# Fitting a helical minibinder to a HypC-family chaperone

The target was a bacterial protein of the HypC/HybG/HupF family, small chaperones that help assemble [NiFe] hydrogenases. Its binding site spanned several β-strands and neighbouring loops, a largely nonpolar surface that also carried acidic side chains.

Target sequence: MCLAVPAQLVEQDGSCGVVDLHGNRVPVNTLMTPEAVVGDWVLIHAGFTIERLDSRQATETWSLINDLRRAGAPATSKGDAAPDAAGGDYE

Starting binder, 81 residues in four helices: SRLSLEELIELVRNNRERAKERFRELIREYEESGGGDSLIMRILYRHLKKFIESDDELSENEIRRIGAAAMLLEEMLMAQQ

This is the structural model for those sequences.
Amino acid sequence: MCLAVPAQLVEQDGSCGVVDLHGNRVPVNTLMTPEAVVGDWVLIHAGFTIERLDSRQATETWSLINDLRRAGAPATSKGDAAPDAAGGDYE
Amino acid sequence: SRLSLEELIELVRNNRERAKERFRELIREYEESGGGDSLIMRILYRHLKKFIESDDELSENEIRRIGAAAMLLEEMLMAQQ
């Protein structure tokens, strides 16, 4: 698994930080990206923030990730909201 | 044989030529492994290559970044074994 995973930095104190990764708060070491500030997008690997993304890089990275997801499989098959109870079997 | 993060940082800080020598070996291993397919490894590689090719004065932040990059690249290369 060699994919870079973008996440948003939501807390930082020295070289200790927390990122928001798909709604999960994940502790990270920000030693490699000391310039990053809360609100920045960063790439994560092995518990480290590997690289800070400026707004252009973050947009490009998310676009690439979304393109890979779309090309590989639909994110949802959804005709309607997946009804949990009885309905929704159709388109 | 593996140096810890602190040991790598100290090597970069206090013995730049020895750090360069060690990281050239790591870079060669990366290039021979064909690890250029990994975005993460390519980013780490770039940090080390810049360090090896320059004699510019380094800030403390840069020193720590280079040490971390070396540790992580070595770890990823070992995992390919």

All structures and binding effects described here were computed, not measured. Each round modified the working design, the best sequence up to that point, and was compared with it. Substitutions always refer to the binder.

## Round 1: R64F

Arg64, on binder helix 4, lay against target Leu31. With phenylalanine there, predicted affinity was much lower, and no reliable complex emerged. A ring might seem a natural partner for leucine, but it probably could not bend aside as arginine can.

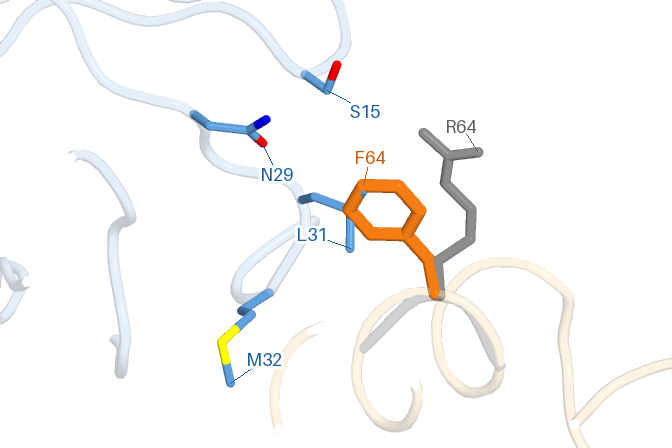
R64F overlaid on the earlier pose near target Leu31 and Met32, with the old side chain gray, the new one orange and target residues blue. Throughout, dashed lines are the polar contacts of just the one model drawn; the text goes by what most predictions agree on, which may be fewer bonds.

## Round 2: I40M/R65K/A68S

Binder Ile40, on helix 3, touched target Ala4 and His45. On helix 4, Ala68 and Arg65 met target Met32, and Arg65 also hydrogen-bonded to its backbone and formed a salt bridge with target Glu35.

The trio came out far behind in the prediction, with its placement uncertain. Lysine keeps the charge but offers fewer hydrogen-bonding options than arginine, though any of the three changes could have been responsible.

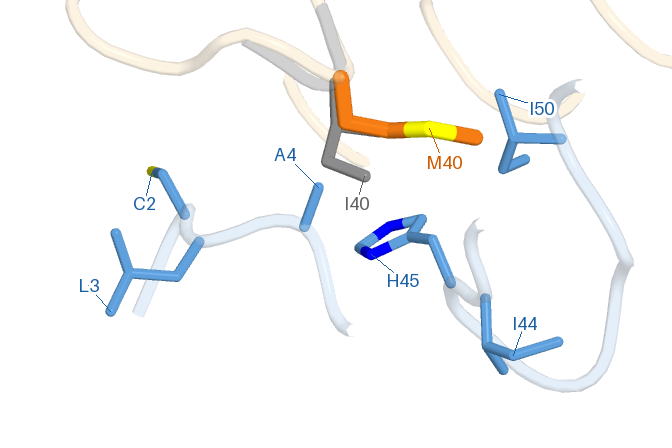
I40M overlaid on the earlier pose near target Ala4, His45 and Ile50.

## Round 3: R65F

This round changed only Arg65, the binder's link to target Met32 and Glu35. Phenylalanine was expected to reduce affinity sharply and gave no dependable binding mode. Its ring can supply neither the backbone hydrogen bond nor the salt bridge, a likely reason for the loss.

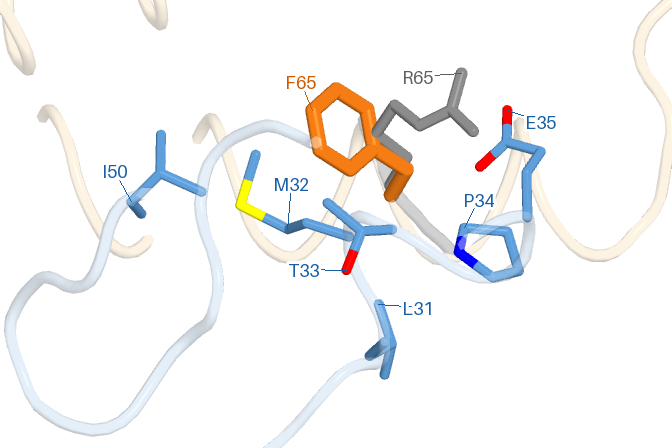
R65F overlaid on the earlier pose near target Met32, Pro34 and Glu35.

## Round 4: A68Y

Tyrosine replaced binder Ala68, whose methyl group rested on target Met32. Predicted affinity was far lower, and the binder could not be placed reliably. Helix 4 probably ran too close to the target here to admit a ring.

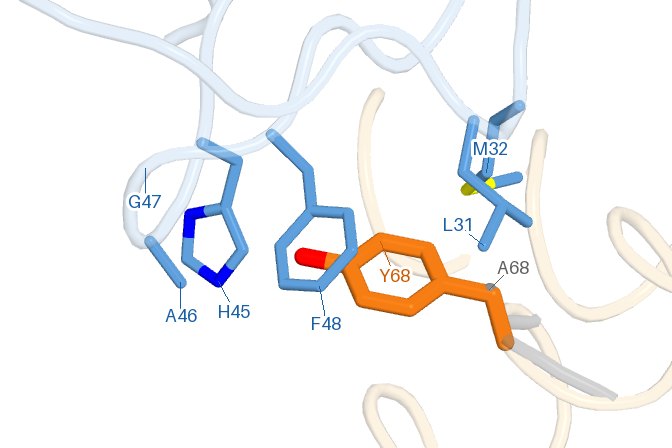
A68Y overlaid on the earlier pose near target Leu31, Met32 and Phe48.

## Round 5: A68K

The same alanine beside target Met32 became lysine. This variant fell well behind in the prediction, with no clear docking arrangement. Although flexible, lysine would bring both extra length and a charge into nonpolar surroundings.

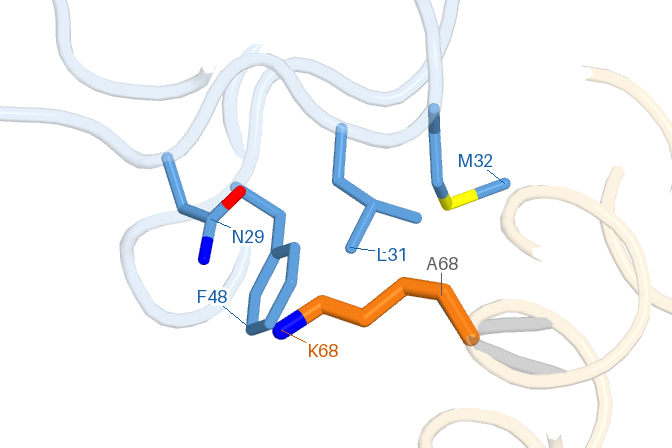
A68K overlaid on the earlier pose near target Leu31, Met32 and Phe48.

## Round 6: R64G

Glycine removed the binder side chain that leaned on target Leu31. Predicted affinity was higher, and R64G entered the working design.

Gly64 only grazed Leu31, but binder Leu5 now reached that residue, and binder Ala68 gained target Phe48. Together with R64F, this suggested that bulk at position 64 held the surfaces apart. Closer seating may have outweighed glycine's usual cost in a helix.

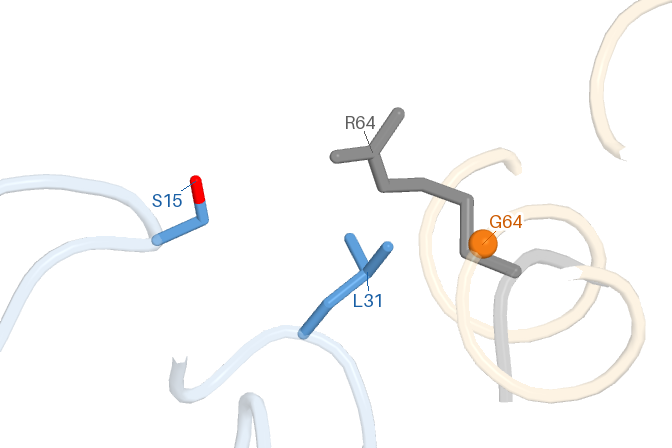
R64G with target Ser15 and Leu31.

## Round 7: A68L

Binder Ala68, now touching both Met32 and Phe48 of the target, was changed to leucine. The substitution was expected to reduce affinity greatly, and the complex was poorly defined. Since leucine is nonpolar and helix-friendly, size was the likeliest problem.

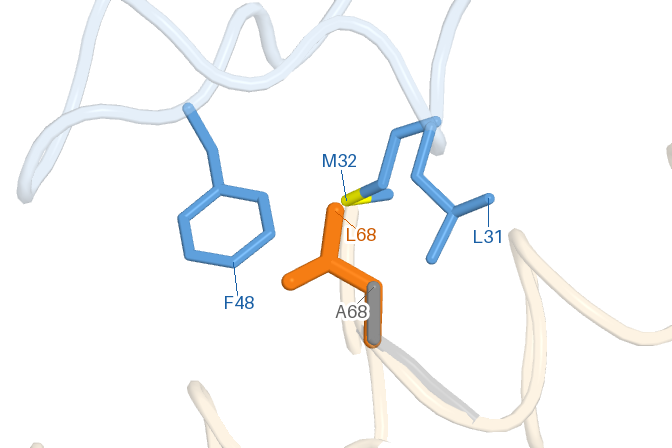
A68L overlaid on the earlier pose near target Leu31, Met32 and Phe48.

## Round 8: A68G

Glycine removed the methyl group that Ala68 presented to target Met32 and Phe48. Predicted affinity was lower, though less drastically than with the larger residues.

Gly68 lost Phe48 and hardly reached Met32, and a new hydrogen bond from binder His47 to target Glu51 did not compensate. The methyl probably filled a small space while also steadying the helix.

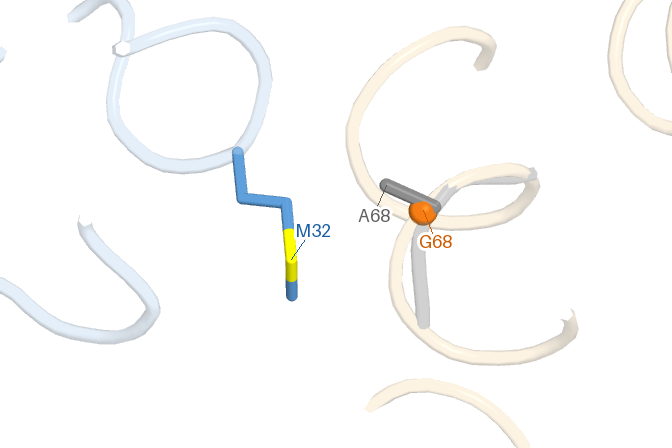
A68G near target Met32, with the old binder overlaid on the new pose.

## Round 9: A68M

Methionine was next to take Ala68's place against target Met32 and Phe48. It came out far behind in the prediction and had no convincing bound position. Even a pliable nonpolar chain seemed too large, consistent with a space sized for a methyl group.

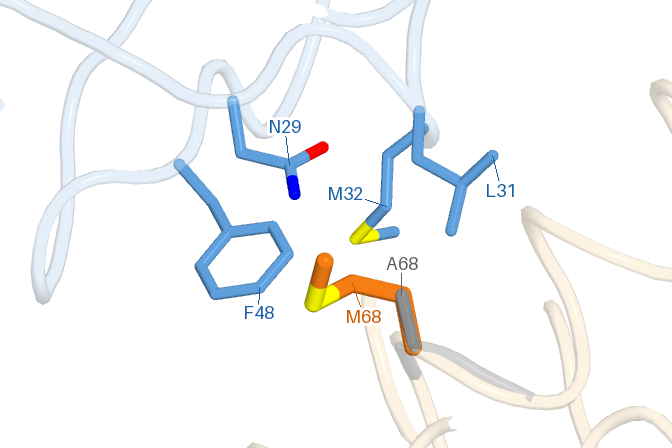
A68M overlaid on the earlier pose near target Leu31, Met32 and Phe48.

## Round 10: L5F

Leu5, on binder helix 1, contacted target Leu31 and Phe48. Predicted affinity was much lower with phenylalanine, and the docking became uncertain. The broader, flat side chain may have fitted poorly between these two neighbours.

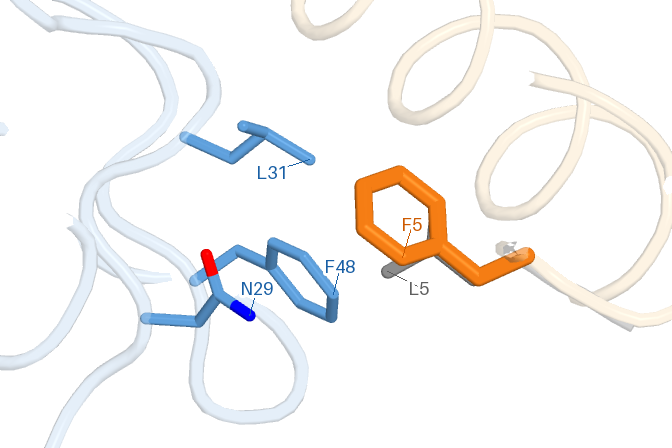
L5F overlaid on the earlier pose near target Asn29, Leu31 and Phe48.

## Round 11: Y30R

Tyr30, on binder helix 2, had no persistent contact with the target. Arginine was expected to enhance affinity and joined R64G in the working design.

Arg30 also stayed clear of the target. Elsewhere, binder Ile40 gained target Leu3, while binder Met76 lost target His45. These shifts did not readily explain the gain, which may have come indirectly through the binder's fold or charge.

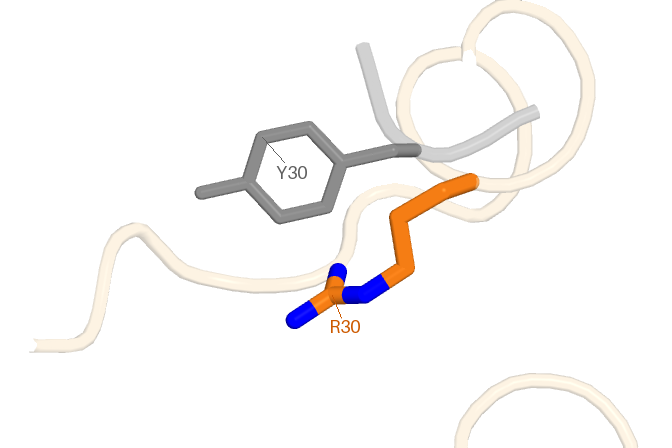
Y30R, with no target residue close enough to be drawn.

## Round 12: L39Y/L44F/A69R

On binder helix 3, Leu39 touched target Leu43, and Leu44 touched target Met32, as did Ala69 from helix 4. Enlarging all three left the variant far behind in the prediction, without a trustworthy complex. Crowding around Met32 was plausible, but the individual effects could not be separated.

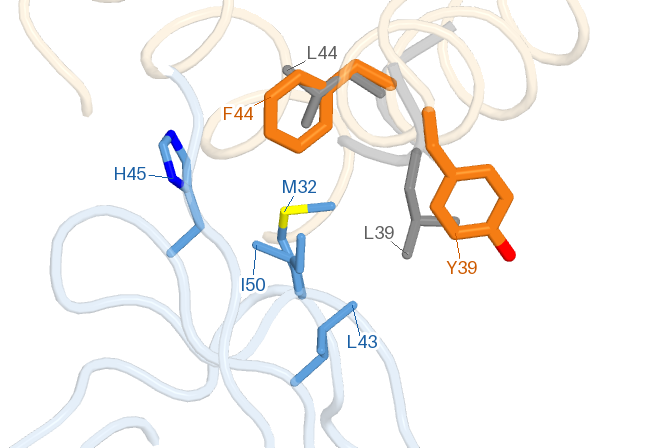
L39Y/L44F overlaid on the earlier pose near target Met32, Leu43, His45 and Ile50.

## Round 13: Q80A

Gln80, near the end of binder helix 4, made no lasting target contact. With alanine, predicted affinity was essentially unchanged, and the working design kept glutamine. Ala80 likewise found no steady partner, as suited a position outside the interface.

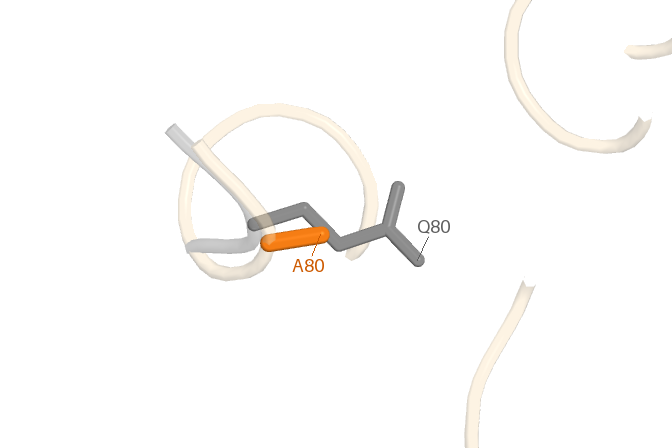
Q80A, with the old binder overlaid on the new pose and no target residue close enough to be drawn.

## Round 14: I40L/I43M/R65W

Binder Ile40 now contacted target Cys2, Leu3, Ala4, His45 and Ile50, while binder Ile43 met target Ile50 and Glu51. Arg65 held its polar links to target Met32 and Glu35 and also touched Pro34.

The combination was expected to reduce affinity severely, and no reliable arrangement was found. Losing the arginine could have sufficed, given R65F, so little could be concluded about the two isoleucine replacements.

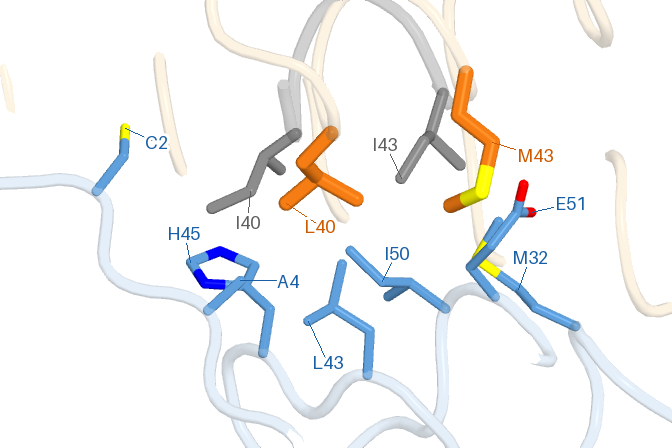
I40L/I43M overlaid on the earlier pose near target Cys2, His45, Ile50 and Glu51.

## Round 15: A69I

Isoleucine replaced binder Ala69, beside target Met32. Predicted affinity was far lower, with the binding mode unresolved. Like its neighbour at 68, this position probably had little spare room, and β-branched isoleucine also suits a helix less well than alanine.

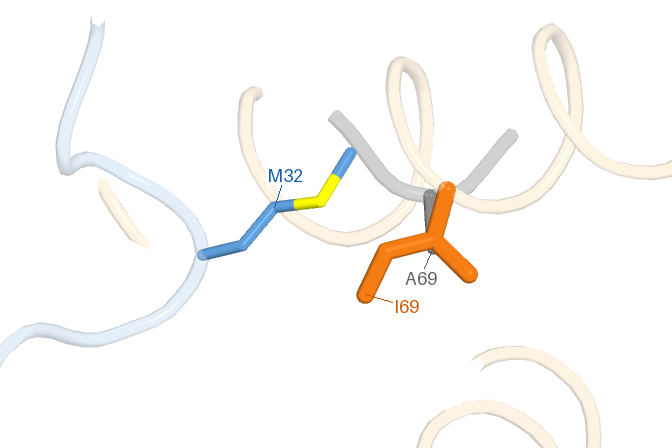
A69I with target Met32.

## Round 16: I40V/E62D/M71F

Binder Ile40 sat among target Cys2, Leu3, Ala4, His45 and Ile50. On helix 4, Glu62 had no steady target partner, and Met71 lay against target Phe48. The variant came out ahead in the prediction, and all three substitutions were carried forward.

Val40 kept Cys2, His45 and Ile50 but gave up Leu3 and Ala4. Asp62 remained unengaged, and Phe71 maintained the Phe48 contact. Binder His47 gained target Met32, and Ala68 gained target Leu31. Aromatic packing at 71 or closer seating around the smaller valine could have helped, but neither was tested alone.

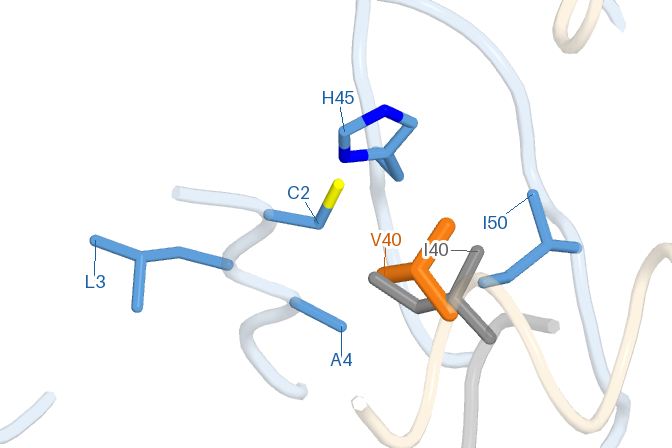
I40V with target Cys2, Leu3, Ala4, His45 and Ile50.

## Round 17: S38E

Ser38, in the binder loop before helix 3, just brushed target Cys2. Glutamate left predicted affinity about the same and was not adopted. Glu38 made fuller contact with Cys2, but that evidently added little.

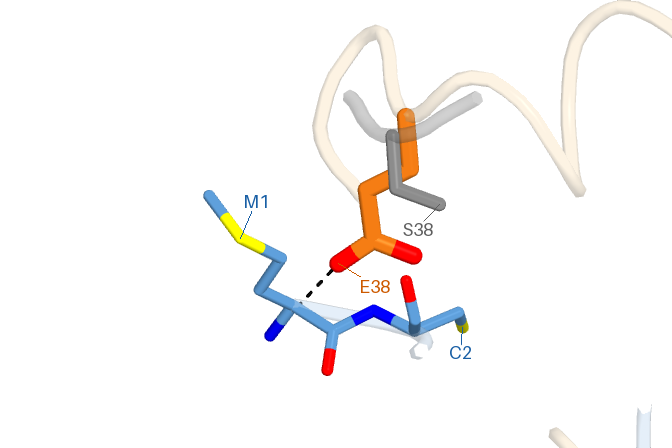
S38E with target Met1 and Cys2.

## The final design and what the target wants

The best design was the one from round 16, carrying Y30R/I40V/E62D/R64G/M71F. Its predicted affinity was much higher than that of the starting binder, and its interface was modelled with confidence.

Final sequence: SRLSLEELIELVRNNRERAKERFRELIREREESGGGDSLVMRILYRHLKKFIESDDELSENDIGRIGAAAFLLEEMLMAQQ

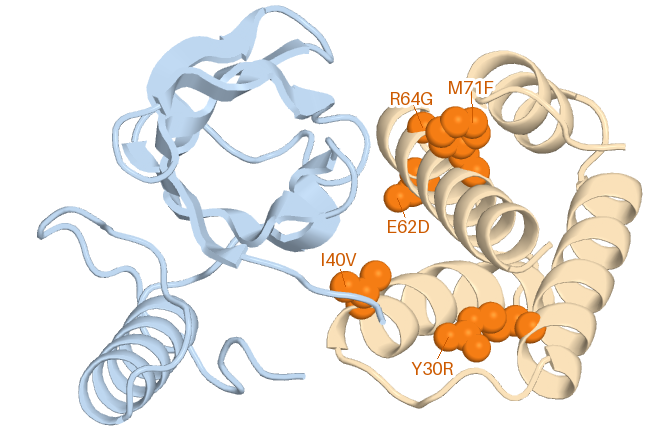
The final complex, with the target pale blue, the binder pale orange and side chains that differ from the start as orange spheres.

The predictions favored close nonpolar packing around target Leu31, Met32 and Phe48. Facing this patch, binder helix 4 did best with very small residues: glycine at 64 and alanine at 68 and 69. Leu5 bridged target Leu31 and Phe48, while Phe71 and Leu72 also covered Phe48. From helix 3, Leu44 and His47 met target Met32, and the aliphatic Leu39, Val40 and Ile43 covered the neighbouring strands around target Leu43, His45 and Ile50. Support for Val40 and Phe71 came only from a combined change.

At the polar positions, the predictions favored keeping arginine at 65, where it could engage both the target's Met32 backbone and Glu35. Binder Arg46 formed another salt bridge, with target Glu51, though it was never varied. Away from the interface, arginine was preferred to tyrosine at 30 for unclear reasons.

The changes to avoid, by these predictions, were replacing Arg65, trimming Ala68 to glycine, and adding bulk at binder positions 5, 64, 68 or 69. A greasy target surface did not mean there was room for a bigger greasy side chain.